# Fitting a minibinder to a Streptomyces DUF397 protein

How can a small helical protein hold a surface that is partly greasy and partly charged? This site on a DUF397 domain-containing protein from Streptomyces combines an aromatic ring and an alanine-rich helix with lysine-bearing loops, whose polar groups need new partners when they lose their water.

The target sequence is: MYDRPAPRRTTTGYGRCDDCGRSVLYALTTKHRKIIPVDPPEDRDGNQAVSIRDTTYWTRQLSKDRPGLEPGETLRRPHFATCPVALARAAAAARAAAARRTAGRATTGVRPVRWQW

The starting binder is: GPEEPSDRLIFEIVMSFGASPDEAGYAAIFRENPRWARYADEIIAIGRRVRNRDIDIEDAFDALERIAARIRQ

In silico complex, binder last:
Amino acid sequence: MYDRPAPRRTTTGYGRCDDCGRSVLYALTTKHRKIIPVDPPEDRDGNQAVSIRDTTYWTRQLSKDRPGLEPGETLRRPHFATCPVALARAAAAARAAAARRTAGRATTGVRPVRWQW
Amino acid sequence: GPEEPSDRLIFEIVMSFGASPDEAGYAAIFRENPRWARYADEIIAIGRRVRNRDIDIEDAFDALERIAARIRQ
């Protein structure tokens, strides 16, 4: 798949994240039937209530309308919140945005000090 | 034409809001991307509602699809 889009996953179950390579569990959302990765360990700080039915893994997100686990559900964290590639992307974006705000502020009234850039 | 790696990224970021306290990093991704910047405030608001459990992942998908439809117009 080197210069091609990766094949879209069509089944649920254990696999690997395409970005970071860590083990994930792919589960199907109940309304839109999207396959999303969750982290395999149970996690009481998670928000994905994962279950298995007929060899398919399902997930629903806890919300105020359905806030508790139901029979057969276990709580997991979505992989998007722990993926090191996603976290590094967010951190890099935050640093770049902060640097632009500092540079813009420095040039609106005072010349920036050269060694501070 | 083709679409979607960027739509997947938007969804990842909204889900990350729901599971992580670090809004500043994720908000910057929306504000710094020329494709999304015009809609960044709306997308960030969706992420906050997911975090507050006011909506779930299915509602977030619906809201994001409505934004995507406006981008395509």

All structures and binding effects here are computed rather than measured, so they may be mistaken. Each trial makes substitutions in the baseline, the best binder so far, and they carry forward only if the variant comes out ahead.

## Trial 1: Glu12→Lys, Tyr26→Leu, Ile29→Met, Phe61→Gln

Problem: Binder Glu12 (helix 1) touches target Phe80 near the like-charged Asp19. Binder Tyr26 and Ile29 (helix 2) meet the alanine-rich helix, and Phe61 (helix 4) meets target His32 and Lys34. What does replacing them do?

Solution: The variant comes out behind in the prediction, differently posed. Lys12 pairs with target Asp19, but reduced packing at the other positions may outweigh that.

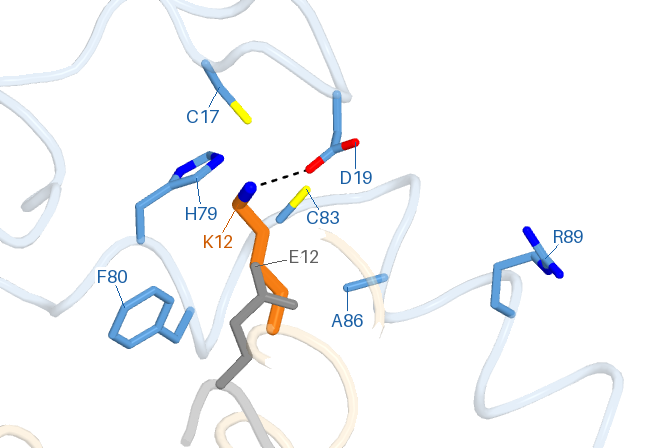
Glu12→Lys, with the old side chain gray, the new one orange, and target residues including Asp19 and Phe80 blue. Only one of the repeated predictions is pictured each time, with dashes for its possible hydrogen bonds; the text counts only contacts that most of the models share.

## Trial 2: Asp54→Ala

Problem: Asp54, in a binder loop, forms a salt bridge with target Lys64. How does alanine compare?

Solution: Alanine falls behind. It only grazes Lys64, and the lost charge pair is the likely cost, although binder Glu58 gains a hydrogen bond to target Thr30.

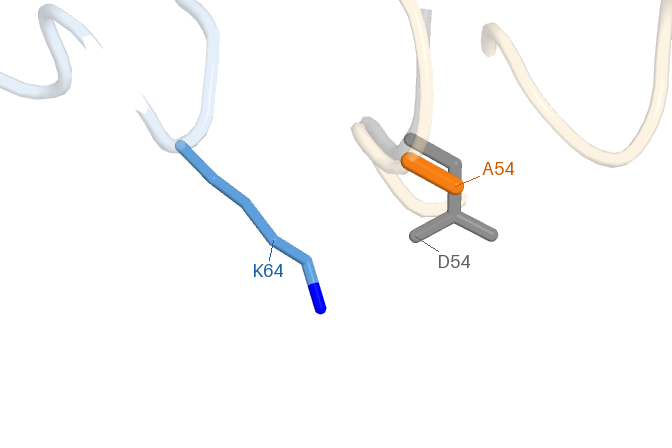
Asp54→Ala beside target Lys64.

## Trial 3: Arg53→Asn, Glu58→Ser

Problem: Binder loop residue Arg53 meets target Ser63 and Lys64, while Glu58 (helix 4) hydrogen-bonds to the target backbone at Thr30, Lys31 and His32. How do shorter, neutral residues fare?

Solution: They come out far behind, with no reliable placement. Serine probably cannot span that backbone loop, though Asn53 may contribute.

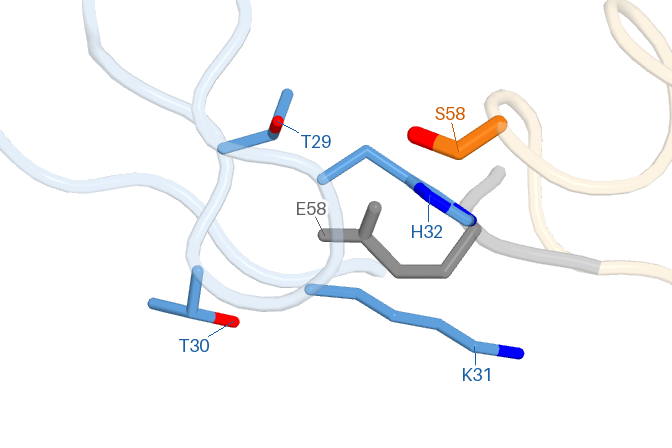
Glu58→Ser beside target Thr29 through His32.

## Trial 4: Tyr26→Asp

Problem: Binder Tyr26 rests against target Ala90. What happens with an acid here?

Solution: The prediction puts it far behind and finds no dependable pose. A short, charged side chain likely suits this nonpolar patch poorly.

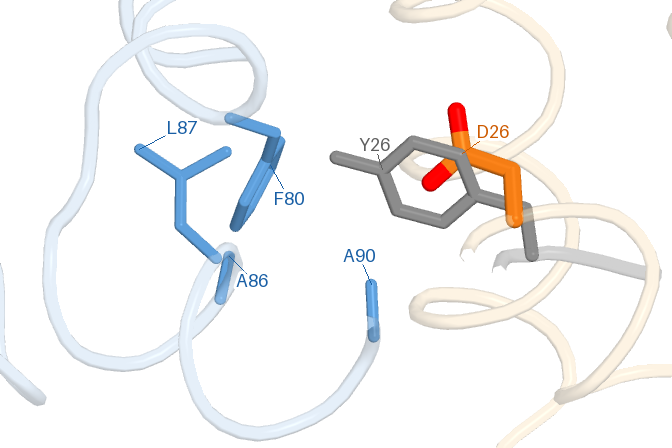
Tyr26→Asp near target Phe80, Ala86, Leu87 and Ala90.

## Trial 5: Glu12→Ile, Ala28→Val, Phe61→Gln, Asp62→Leu

Problem: Glu12 touches target Phe80, Ala28 (helix 2) target Ala93, and Phe61 target His32 and Lys34. Asp62 (helix 4) bonds with target Lys31 and His32. What follows from mostly greasier replacements?

Solution: This set lands far behind, its docking uncertain. Losing helix 4's ring and salt bridge is a plausible cause, but no substitution is isolated.

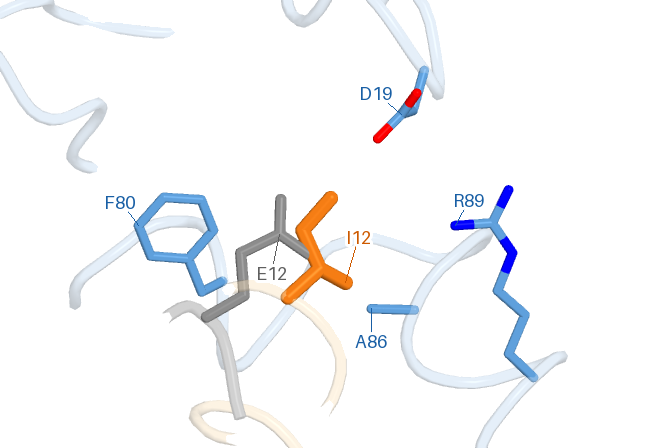
Glu12→Ile near target Asp19 and Phe80.

## Trial 6: Glu12→Arg, Ile29→Leu, Glu32→Met, Arg53→Leu

Problem: Glu32 (helix 2) pairs with target Arg100. Binder Glu12, Ile29 and Arg53 meet the target's Phe80, alanine-rich helix and Ser63, respectively. How does rearranging charge and shape play out?

Solution: The design comes out far behind, without a trustworthy pose. The missing Arg100 salt bridge may be one of several causes.

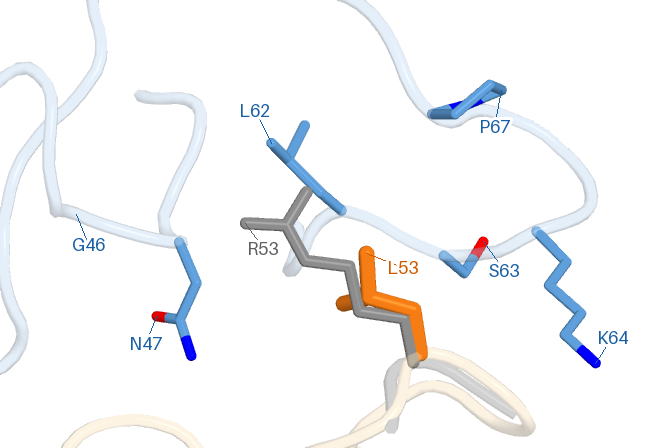
Arg53→Leu near target Leu62, Ser63 and Lys64.

## Trial 7: Met15→His, Ala24→Leu, Ile29→Val, Asp54→Glu

Problem: Met15 (helix 1) lies against target Phe80, and Ala24 (helix 2) grazes target Ala94. Binder Ile29 meets the same target helix, and Asp54 pairs with target Lys64. Where do these substitutions lead?

Solution: They finish far behind, and no convincing complex emerges. Polar histidine and shorter valine may both erode nonpolar packing.

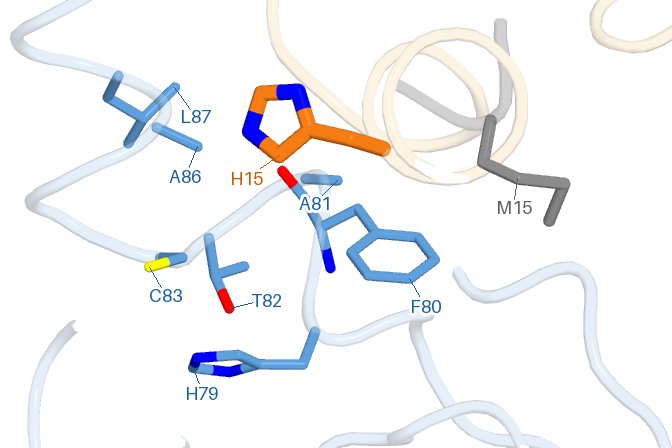
Met15→His near target Phe80, with the variant laid onto the earlier pose.

## Trial 8: Phe11→Leu, Glu58→Asp

Problem: Phe11 (helix 1) brushes target Ile36 and Phe80, while Glu58 holds the target's Thr30–His32 loop. What does trimming both do?

Solution: The pair comes out behind. Leu11 packs more fully and Asp58 still hydrogen-bonds to the loop, so the contacts do not explain it.

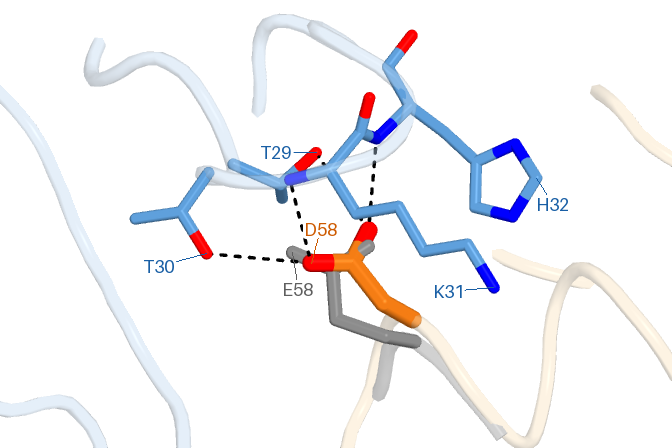
Glu58→Asp beside target Thr29 through His32.

## Trial 9: Phe11→Met, Ser16→Val

Problem: Phe11 skims target Phe80, whose backbone hydrogen-bonds with binder Ser16 (helix 1). How do methionine and valine compare?

Solution: The prediction is about level. Both lie against Phe80, perhaps offsetting the lost hydrogen bond.

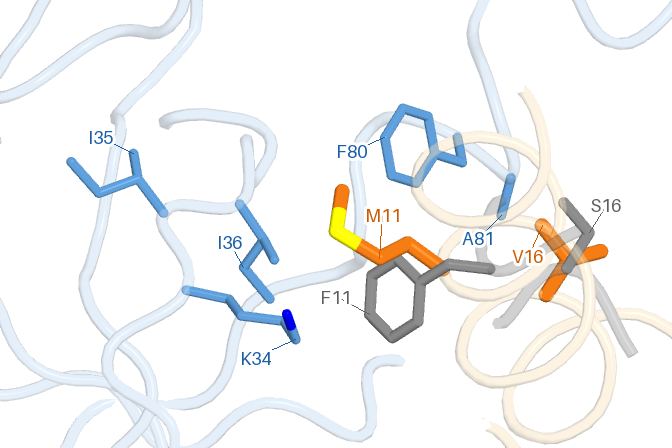
Phe11→Met and Ser16→Val near target Ile36 and Phe80.

## Trial 10: Ser16→Ala, Ile57→Gln

Problem: Ser16 bonds to target Phe80's backbone, and Ile57 (helix 4) touches target Thr29 and Gln61. What if one loses polarity and the other gains it?

Solution: The variant comes out ahead and becomes the baseline. Ala16 rests on Phe80, Gln57 hydrogen-bonds to target Gln48, and binder Ile55's backbone bonds to Gln61. Each replacement plausibly matches its surroundings, though their effects cannot be separated.

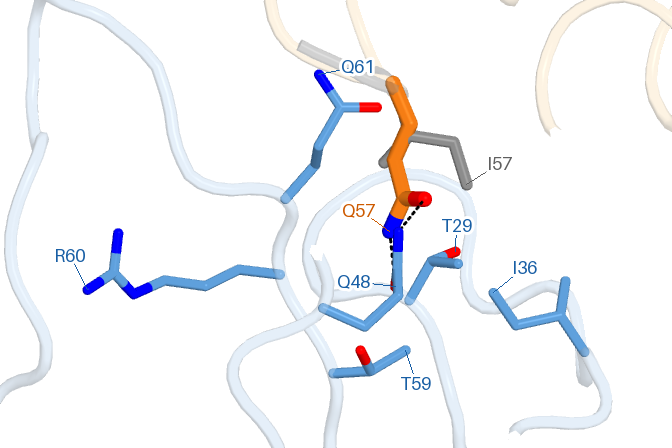
Ile57→Gln near target Thr29, Gln48 and Gln61.

## Trial 11: Pro5→Leu

Problem: Pro5, in the binder's opening loop, has no lasting target contact. Does leucine matter here?

Solution: Leucine comes out ahead in the prediction and is kept. It makes no stable contact either, but binder Arg8 now bonds to target Ile35's backbone. Removing proline's constraint may let helix 1 adjust.

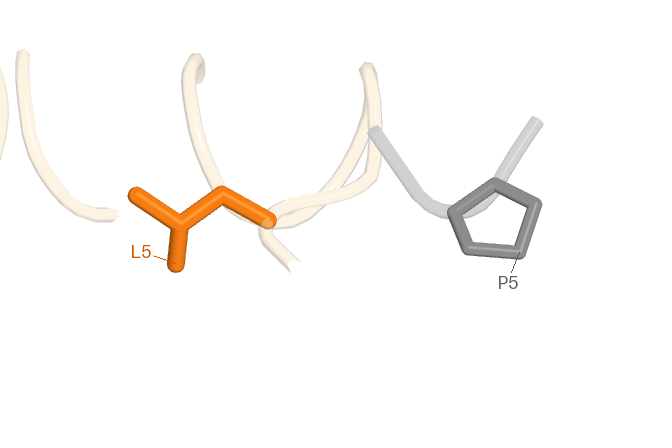
Pro5→Leu, with the old binder laid onto the new pose and no target residue close enough to draw.

## Trial 12: Glu12→Phe

Problem: Binder Glu12 leans on target Phe80. How does a ring fare in its place?

Solution: It ends up behind. Phe12 finds no consistent partner, and despite new hydrogen bonds elsewhere, binder Arg8 and Ile29 lose target Ile35 and Ala93, respectively. The ring may disturb the surrounding fit.

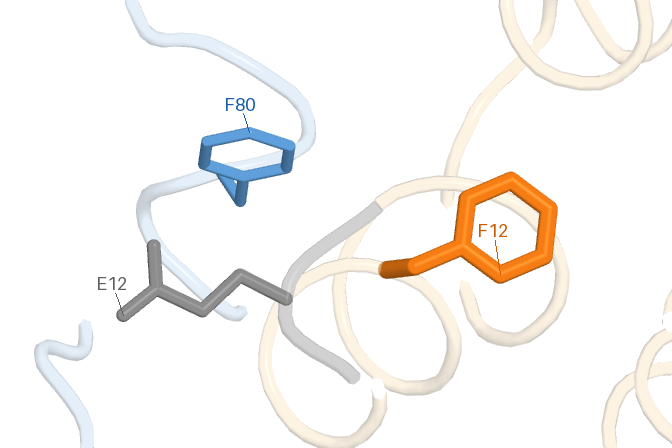
Glu12→Phe beside target Phe80.

## Trial 13: Leu9→Glu, Phe11→Glu, Ile13→Met, Phe17→Met

Problem: Along helix 1, Leu9 and Ile13 graze target Arg89, Phe11 grazes target Ile36, and Phe17 has no regular partner. What do acids and methionines bring?

Solution: Together they come out ahead, giving a new baseline. Glu11 forms a salt bridge with target Lys34 and Met13 settles against Arg89, while Glu9 and Met17 remain unengaged. The new contacts probably help, but credit belongs to the set.

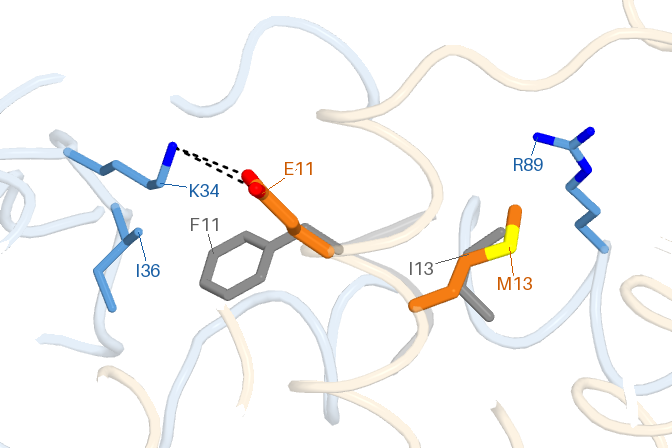
Phe11→Glu and Ile13→Met near target Lys34, Ile36 and Arg89.

## Trial 14: Asp56→Thr, Phe61→Tyr

Problem: Loop residue Asp56 brushes target Gln61 and Ser63; Phe61 contacts target Thr29, His32 and Lys34. What do hydroxyl-bearing replacements change?

Solution: The result is roughly a tie, so the baseline stays. Thr56 remains peripheral and Tyr61 keeps His32 and Lys34, suggesting that either ring serves.

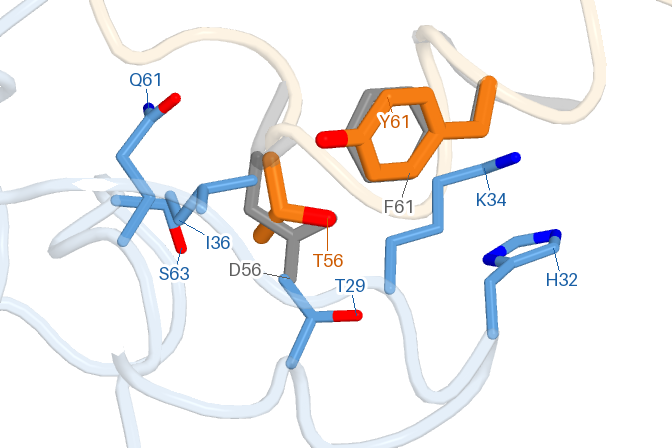
Phe61→Tyr and Asp56→Thr near target His32, Lys34 and Gln61.

## Trial 15: Pro2→Leu, Leu5→Phe, Glu11→Gln, Glu58→Met

Problem: Loop residues Pro2 and Leu5 have little or no target contact. Glu11 pairs with target Lys34, and Glu58 holds the target's Thr30–His32 loop. How does this less acidic binder fare?

Solution: It comes out far behind, with its position unresolved. Glutamine cannot form the salt bridge, nor can methionine replace the loop's hydrogen bonds, which likely explains the drop.

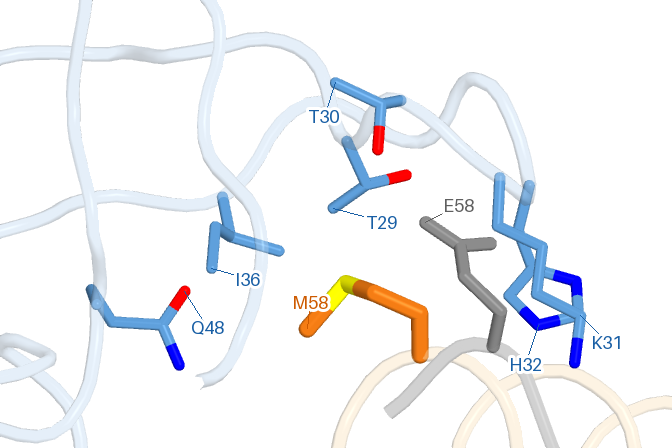
Glu58→Met near target Thr30, Lys31 and His32.

## Trial 16: Pro21→Ala

Problem: Pro21, in a binder loop, makes no persistent target contact. What does alanine do?

Solution: It comes out about even and is not kept. Ala21 also lacks a partner, probably explaining the indifference.

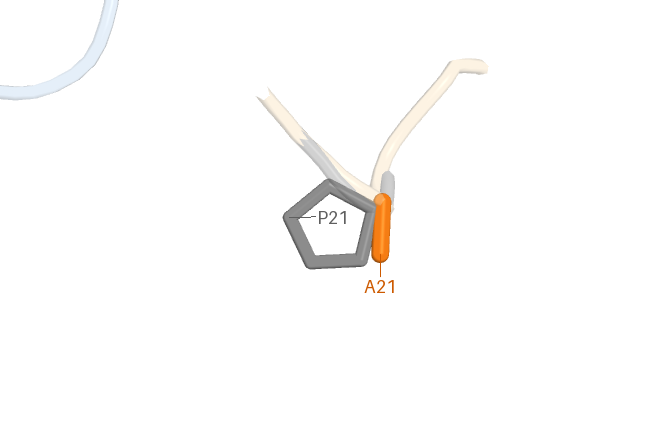
Pro21→Ala, with no target residue close enough to draw.

## Trial 17: Asn52→Leu, Glu58→Gln

Problem: Asn52 (helix 3) skims target Lys64, and Glu58 bonds to the target's Thr30–His32 loop. How do leucine and an amide compare?

Solution: The prediction places them behind. Leu52 stays marginal, while Gln58 keeps bonds to Lys31 and His32 but loses Thr30. A carboxylate may suit this loop better.

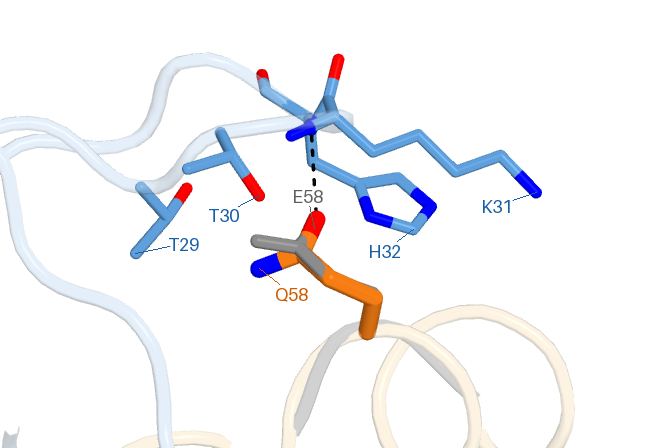
Glu58→Gln beside target Thr29 through His32.

## Trial 18: Arg8→Tyr, Ala16→Leu, Tyr26→Leu, Arg53→Asp

Problem: Arg8 (helix 1) bonds to target Ile35, Ala16 touches target Phe80, and Tyr26 target Ala90. Arg53 engages target Gly46 and Leu62 through Lys64. What results from replacing them?

Solution: The variant comes out far behind, in a shifted pose. Both leucines make contact, but Tyr8 disengages and Asp53 keeps only its backbone bond to Lys64. Lost arginine contacts or crowding by Leu16 could be responsible.

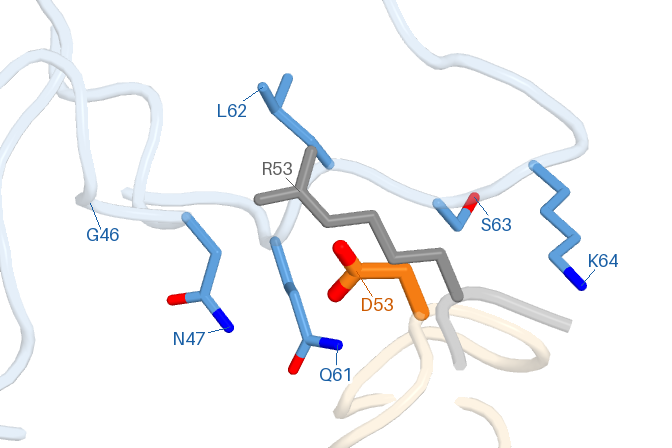
Arg53→Asp near target Gly46, Ser63 and Lys64.

## What this target wants from a binder

The best design carries Pro5→Leu, Leu9→Glu, Phe11→Glu, Ile13→Met, Ser16→Ala, Phe17→Met and Ile57→Gln. It comes out far ahead of the start, with a confidently predicted interface.

Its sequence is: GPEELSDREIEEMVMAMGASPDEAGYAAIFRENPRWARYADEIIAIGRRVRNRDIDQEDAFDALERIAARIRQ

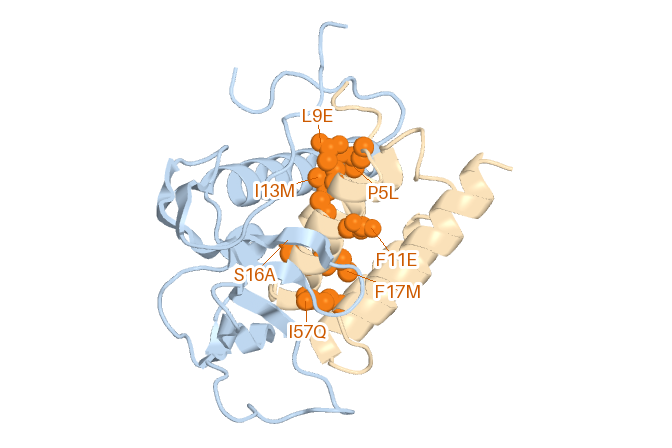
The final complex, with the target pale blue, the binder pale orange and side chains that differ from the start as orange spheres.

The predictions favor acids facing the target's basic residues: binder Glu11, Glu32, Asp54 and Asp62 pair with target Lys34, Arg100, Lys64 and Lys31, respectively. They also favor hydrogen bonds from binder Glu58, Arg8 and Arg53 to the target backbone, and from Gln57 to target Gln48. Every variant replacing Glu58 falls behind, though always alongside other substitutions.

For packing, they favor nonpolar Met15 and small Ala16 against target Phe80, binder Met13, Tyr26, Ala28 and Ile29 along the alanine-rich helix, and a ring at binder position 61. Binder Leu5 appears to help indirectly.

The clearest things to avoid, each tested alone, are aspartate at binder position 26, alanine at 54 and phenylalanine at 12.